A phenylalanine on a strand of the target, a GNAT-family acetyltransferase from Staphylococcus aureus, lies where all three CDRs of a nanobody converge. The structures and binding effects described here are computed, and none has been measured.

Target: MENIEHNYLNNGGQFWLAINNHQNIVGTIGLIRLDNNMSALKKMFVDKGYRNLKIGKKLLDKVIMTCKEQNIDGIYLGTIDKFISAQYFYSNNGFREIKRGDLPSSFPKLDVDNRFYYRNLKD

Starting nanobody: QVQLQESGGGLVQAGGSLRLSCTTSGFISELDTISWFRQAPGEEREFVGAIILYIDYTDYADSVKGRFTISRDNAKNTFYLQMNSLKTEDTAVYYCAKAPNMTRSRRAEDWDYWGQGTQVTVSS

Predicted starting complex, target first:
């Protein structure tokens, strides 16, 4: 059973690691704070050999729990349209698609992202 | 194809500072980990610290935590080990190394590529 560690980066970002019995990282998810109690997901990764074990959902559930504990009001993210499974994953986990113009100005701009999602954590 | 080359070693007084460089050539994957090890005469290589590139996360041995810092300069394909508050026990040959799969291993045998080493001597 994979263990999930929660850590902080020097720049104030947060990350969670899914770690197997050999102390190898098999999944990651990161979170940065934005203005107005908002946040952005970054660096979602699950090792190819571990994708059948729901590691991605376990990581996301930890992020959401931490966001609620820290009074973060919502989570933004960007992805690319070629990653169809990622789009279904976010939609199945309470995210809705939004337009680039709906992103807060504090959201980090990555030129390659062209699909954006948001999950409200208030209420 | 991947080569690592350390530089910046030398003689320094206890309490002083020194910055080591690890210049890389060839392909470095974002899923790689870069580490520093050191070896004193008659001893095995000892883990000093590592940076997991994908998440920009650093880990350090307890003996150097708070005194040593790993950083990177992507424009120069170079990783640094900033060593502050040096002690005579820090005297060693310092090596940088690379391993895949975002490894967290602190065991020298789990690292695939190694530099030639650079000598650091801390005098009292």
């Amino acid at each position: 059973m994979e263990n999930i560690e929660h850590n902080y980066l020097n720049n104030g970002g947060q990350f969670w690691l899914a770690i197997n019995n050999h102390q190898n990282i098999v999944g990651t998810i990161g979170l940065i704070r934005l203005d107005n109690n908002m946040s952005a997901l970054k660096k979602m990764f699950v090792d190819k050999g571990y994708r059948n074990l729901k590691i991605g959902k376990k990581l996301l559930d930890k992020v959401i729990m931490t966001c609620k504990e820290q009074n973060i009001d919502g989570i933004y993210l960007g992805t690319i349209d070629k990653f169809i499974s990622a789009q279904y994953f976010y939609s199945n986990n309470g995210f809705r698609e939004i337009k680039r113009g709906d992103l807060p100005s504090s959201f980090p701009k990555l030129d390659v992202d062209n699909r954006f999602y948001y999950r409200n954590l208030k209420d | 194809q991947v080569q690592l080359q350390e530089s910046g070693g030398g003689l320094v007084q206890a309490g002083g500072s020194l910055r080591l460089s690890c210049t890389t050539s060839g392909f470095i994957s974002e899923l790689d980990t870069i580490s520093w090890f050191r070896q004193a005469p008659g001893e095995e290589r000892e883990f000093v610290g590592a940076i997991i590139l994908y998440i920009d996360y650093t880990d350090y041995a307890d003996s150097v935590k708070g005194r040593f810092t790993i950083s990177r300069d992507n424009a120069k394909n170079t990783f640094y080990l900033q060593m502050n508050s040096l002690k005579t026990e820090d005297t060693a040959v310092y090596y940088c190394a690379k391993a895949p799969n975002m490894t967290r291993s602190r065991r020298a045998e789990d690292w695939d590529y190694w530099g030639q080493g650079t000598q650091v001597t801390v005098s009292s």

Numbering is sequential along each chain, not by an antibody scheme. The phenylalanine is target F45, met by binder L31 (CDR1), Y54 (CDR2) and M102 (CDR3). All mutations are in the binder, and each trial is made from and compared with the template, the best design so far.

## Trial 1: I55H

I55H is predicted to be deleterious. In CDR2, I55 rests against target F15 and T28, while the histidine variant cannot be placed with confidence. A polar ring probably suits this largely apolar patch poorly, and the template is unchanged.

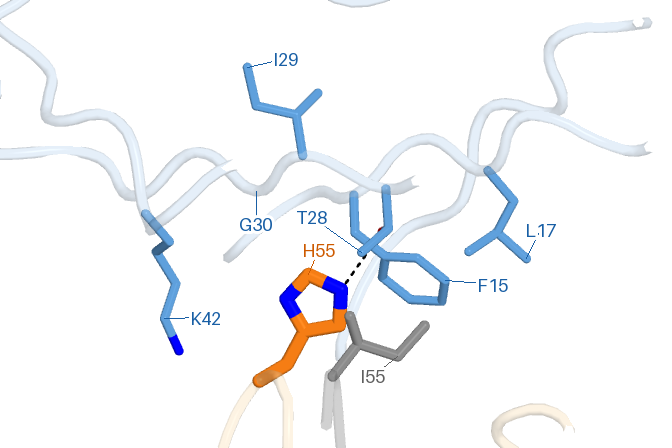
I55H near target F15, L17 and T28, with the old side chain gray, the new one orange and target residues blue. The close-ups each come from a single predicted structure, whose polar contacts are dashed; the text follows the consensus of the predictions, so the two can differ.

## Trial 2: L31M/I55L

L31M/I55L comes out ahead in the prediction and becomes the template. M31 still contacts target F45, and L55 still contacts target F15 and T28. The reshaped hydrophobic side chains may fit the same partners better, but neither can be credited separately.

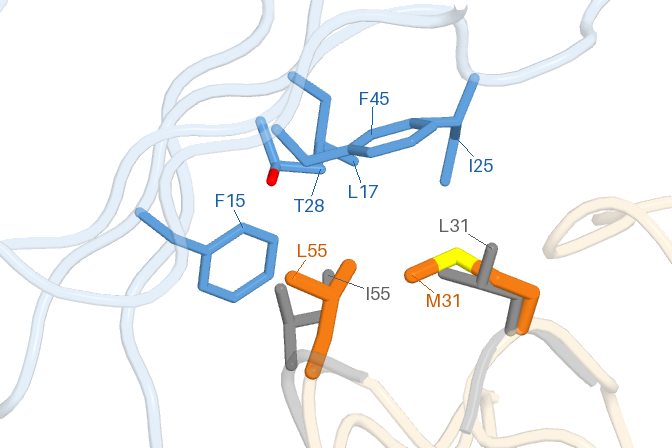
L31M/I55L with target F15, T28 and F45.

## Trial 3: R104S

R104S is predicted to improve binding and is kept. This CDR3 position trades a salt bridge with target E5 and packing against target I25 for hydrogen bonds to target Q23, including a backbone pairing. Binder N101, M102 and T103 also gain hydrogen bonds to target N24, I25 and Q23, respectively. Removing arginine may let CDR3 settle along this loop.

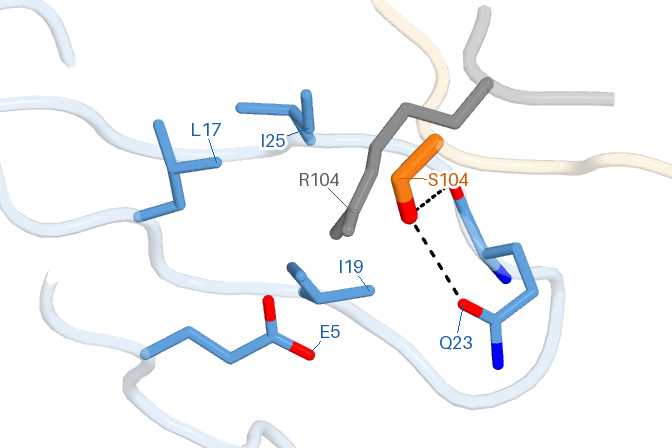
R104S with target E5, Q23 and I25.

## Trial 4: M102Y/T103S

M102Y/T103S is computed to be strongly unfavorable. In the template, M102 lies against target I25, T28 and F45, and T103 hydrogen-bonds to the target Q23 backbone. The variant yields no reliable binding arrangement. A rigid tyrosine may not fit where flexible methionine does, although T103S could also contribute.

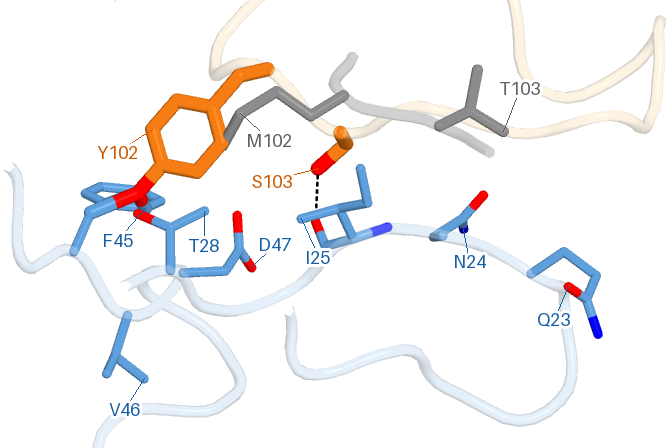
M102Y/T103S with target Q23, I25, T28 and F45.

## Trial 5: Y57F

Y57F is predicted to be neutral, and the template retains tyrosine. Either ring at this CDR2 position contacts target L9 and F15, suggesting that the hydroxyl adds little.

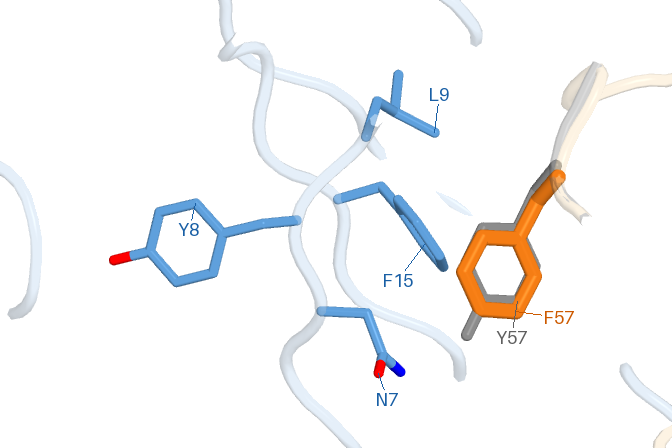
Y57F with target N7, L9 and F15.

## Trial 6: Y54D/M102H

The prediction puts Y54D/M102H behind the template. The binder shifts, and D54 only grazes target L9, whereas Y54 engages target K43 and F45. H102 hydrogen-bonds to target T28 but gives up I25 and F45, and binder M31 also leaves F45. New contacts, including a hydrogen bond from Y57 to target E5, apparently cannot offset the lost hydrophobic packing.

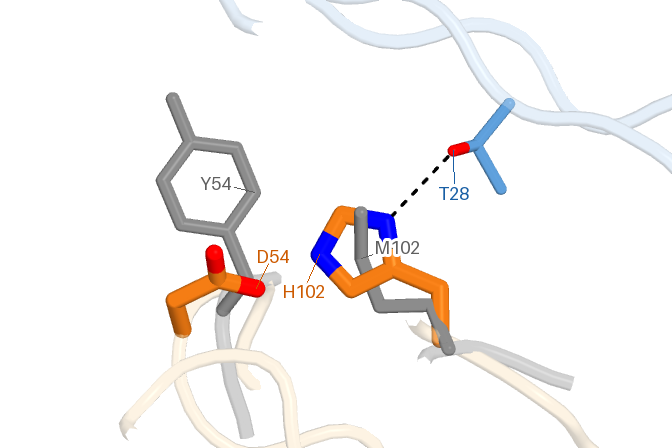
Y54D/M102H near target T28, with the old binder superimposed on the new pose.

## Trial 7: N101R

N101R is computed to be favorable and enters the template. Both side chains hydrogen-bond from CDR3 to target N24, and the only added contact is between binder Y57 and target N7. The contacts do not clearly explain the gain.

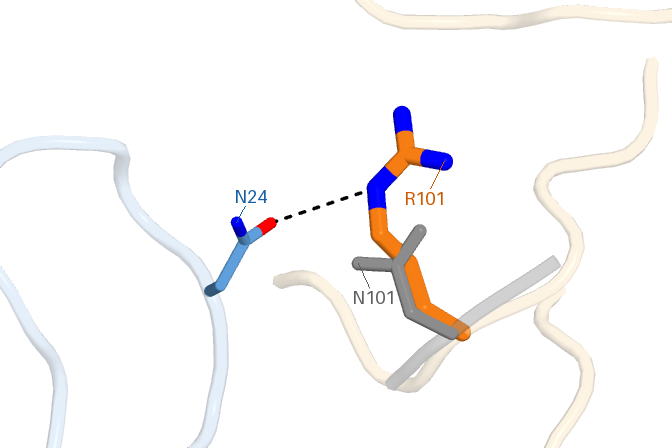
N101R beside target N24.

## Trial 8: S104L

S104L is predicted to be beneficial and is carried forward. Leucine forgoes serine's side-chain hydrogen bonds but keeps the backbone pairing with target Q23 and reaches target I19 and I25. Binder T103 also gains packing and a hydrogen bond with target N24. Covering the isoleucines while preserving the pairing probably explains the benefit.

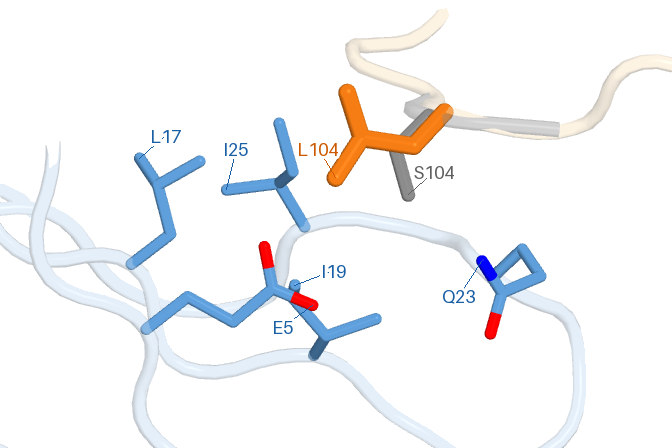
S104L with target I19, Q23 and I25.

## Trial 9: Y54F/T103R

Y54F/T103R is predicted to impair binding. F54 preserves the contacts with target K43 and F45. R103 still hydrogen-bonds to target N24, but lacks threonine's packing there and its bond to the target Q23 backbone, making it the likelier cause.

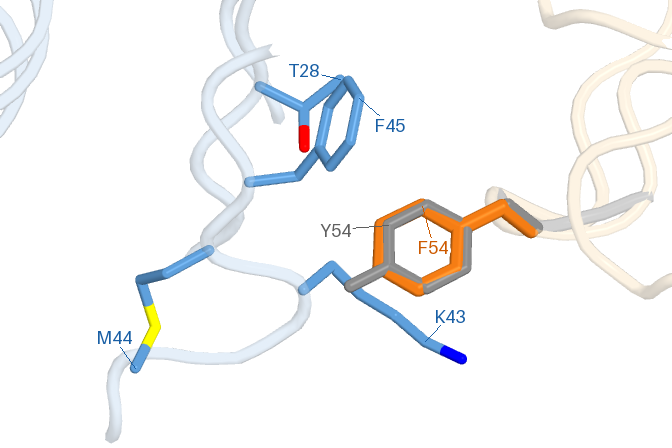
Y54F with target K43, M44 and F45.

## Trial 10: I52L/Y54L

I52L/Y54L comes out behind in the prediction. In CDR2, L52 sits more closely against target I25, but L54 loses target F45 and the backbone hydrogen bond to target K43. Binder L55 moves from target T28 to K43. The missing aromatic ring is a plausible cause, though it is not isolated.

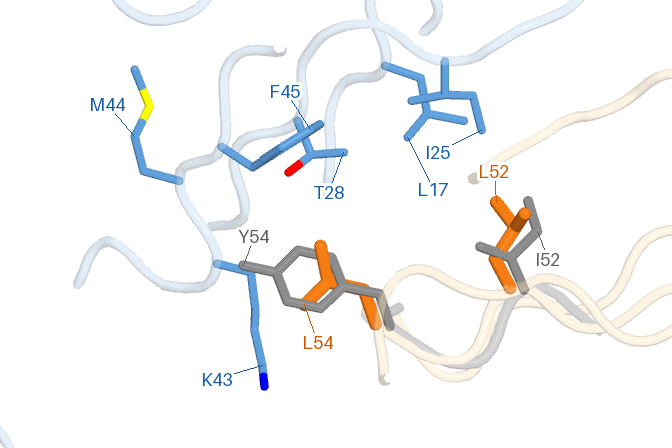
I52L/Y54L with target I25, T28, K43 and F45.

## Trial 11: M102T

M102T is predicted to be highly deleterious. Methionine spans target I25, T28 and F45 and pairs its backbone with I25, whereas threonine gives no dependable model of the complex. A short, branched side chain probably cannot fill the same space.

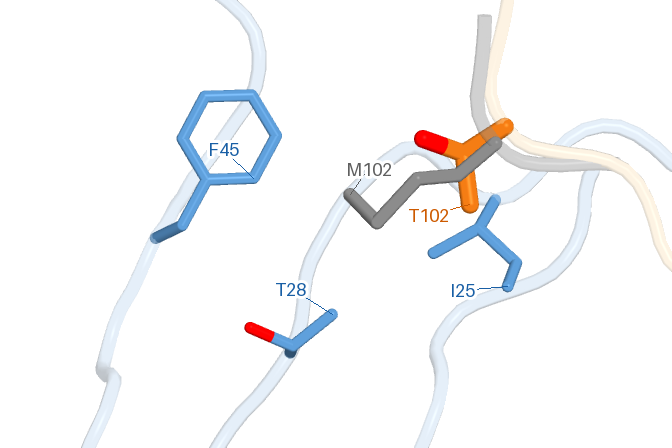
M102T with target I25, T28 and F45.

## Trial 12: T103P

T103P falls far behind in the prediction. Threonine's hydrogen bonds to target Q23 and N24 give way to glancing contact, and the binder shifts. Proline cannot donate a hydrogen bond and restricts the backbone, which likely disrupts the pairing between the loops.

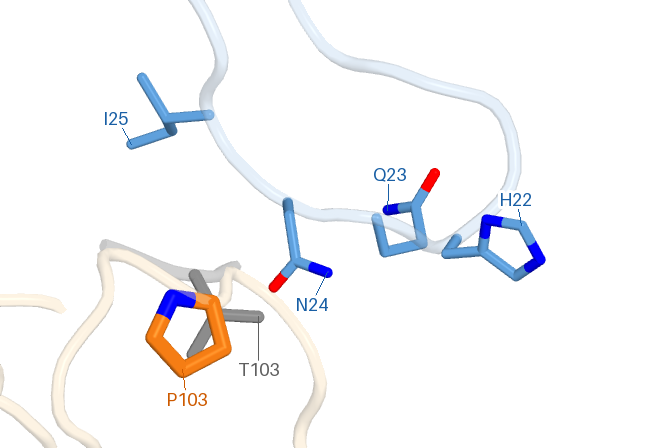
T103P with target H22, Q23, N24 and I25.

## Trial 13: I52V/L55P

I52V/L55P is computed to be very unfavorable. V52 gains packing against target I25, while P55 keeps target F15 but exchanges T28 for L9 and L17. Binder Y54 loses its hydrogen bond to target K43, Y57 leaves target L9, and M102 leaves target T28. Proline may distort CDR2, although a contribution from I52V cannot be excluded.

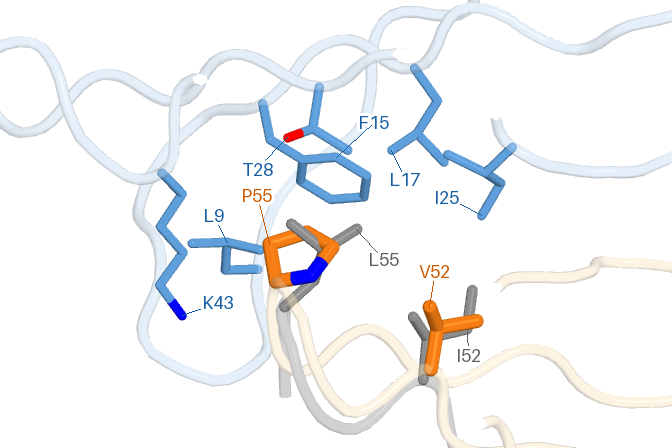
I52V/L55P with target L9, F15, I25 and T28.

## Trial 14: T103R

Alone, T103R is predicted to impair binding severely. Arginine retains only the hydrogen bond to target N24, and neighboring binder L104 loses target I19, I25 and the Q23 backbone pairing. The larger side chain seems to dislodge this part of CDR3. L104 keeps its contacts in trial 9, which may explain the milder penalty there.

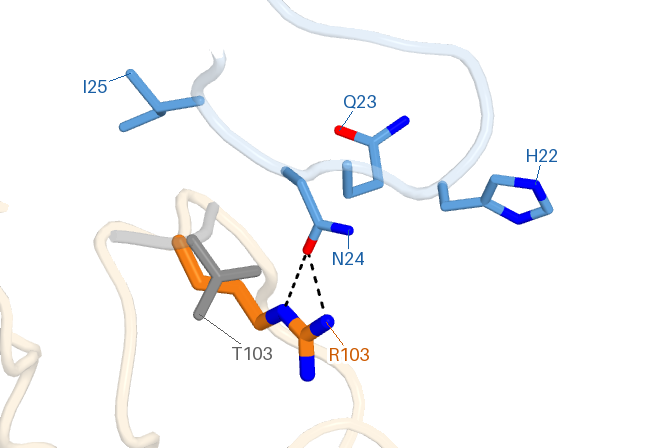
T103R with target Q23, N24 and I25.

## Trial 15: R101K

R101K comes out level in the prediction, so arginine stays. In the current template R101 only brushes target N24. Lysine keeps the positive charge and lies closer to N24, with no evident benefit.

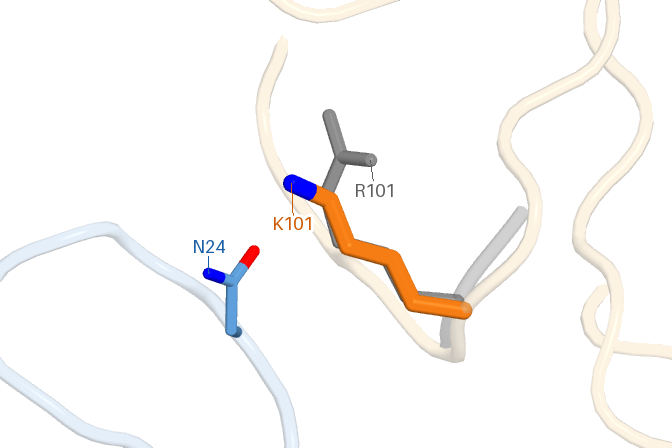
R101K beside target N24.

## Trial 16: Y54F

By itself, Y54F is predicted to be neutral and is not adopted. Packing against target K43 and F45 persists, as does the backbone hydrogen bond to K43. The hydroxyl appears dispensable, which supports T103R as the liability in trial 9.

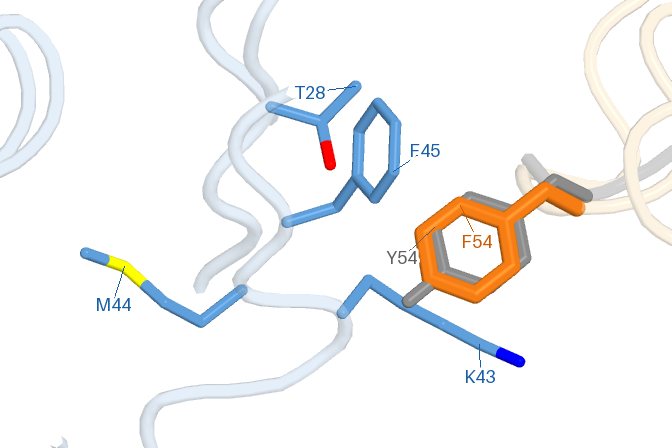
Y54F with target T28, K43 and F45.

## Trial 17: S105Y

S105Y is computed to be unfavorable. This CDR3 serine scarcely reaches target H22 and Q23, whereas the bulkier tyrosine lies against Q23. No contact is lost, so the penalty remains unexplained.

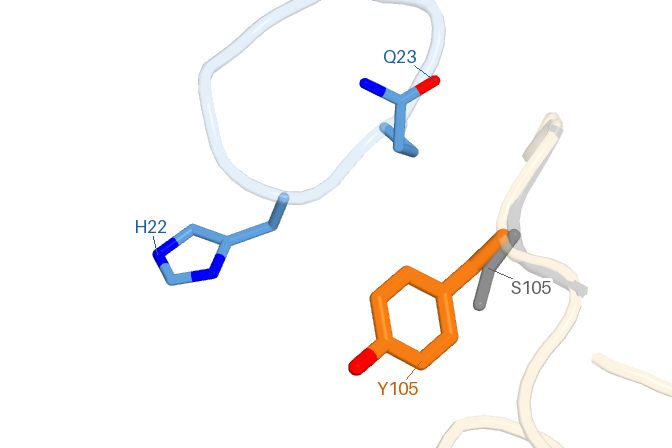
S105Y with target H22 and Q23.

## Trial 18: D56N

D56N leaves predicted binding essentially unchanged, and aspartate remains. Both residues make only marginal contact with target L9, so charge at this CDR2 position seems to matter little.

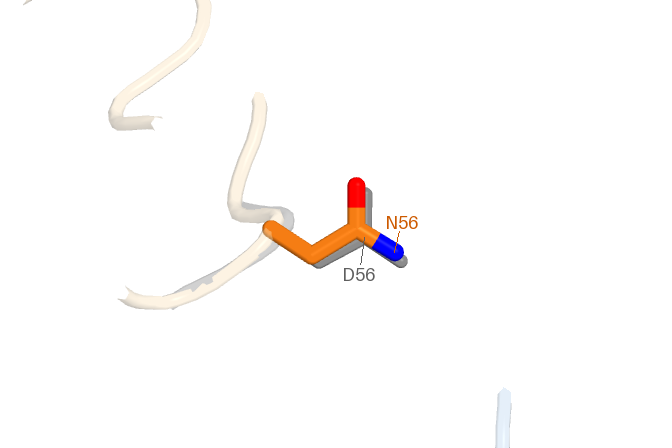
D56N, with no target residue near enough to be drawn.

## Final design and site preferences

The best design carries L31M/I55L/N101R/R104L. It comes out far ahead of the starting nanobody in the prediction, and its interface is modelled with confidence.

Final nanobody: QVQLQESGGGLVQAGGSLRLSCTTSGFISEMDTISWFRQAPGEEREFVGAIILYLDYTDYADSVKGRFTISRDNAKNTFYLQMNSLKTEDTAVYYCAKAPRMTLSRRAEDWDYWGQGTQVTVSS

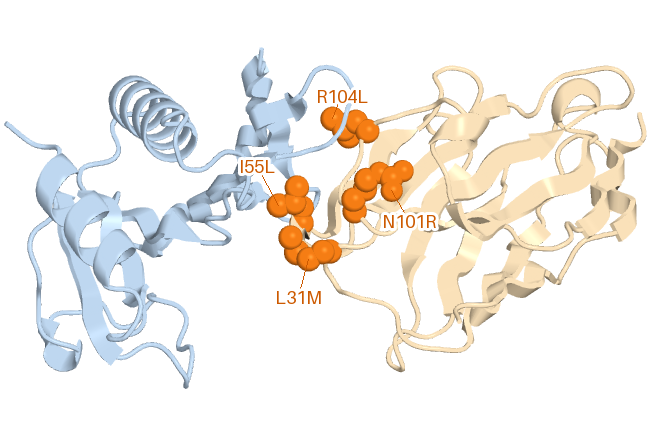
The final complex, with the target pale blue, the binder pale orange and side chains that differ from the start as orange spheres.

The predictions favor hydrophobic coverage of the target's strands together with backbone pairing along its Q23–I25 loop. Around target F45, they favor binder M102 and an aromatic ring at position 54. Target F15 is best covered by an aliphatic residue at binder position 55, with L55 preferred in combination with M31, and either tyrosine or phenylalanine serves at 54 and 57. Along the loop, the binder does best with arginine or lysine at 101, a compact, hydrogen-bonding threonine at 103, and leucine at 104 against target I19 and I25, even at the cost of a salt bridge.

Single mutations argue against histidine at binder position 55, threonine at 102, proline or arginine at 103, and tyrosine at 105. Paired mutations also suggest avoiding a nonaromatic residue at 54, proline at 55 and a ring at 102.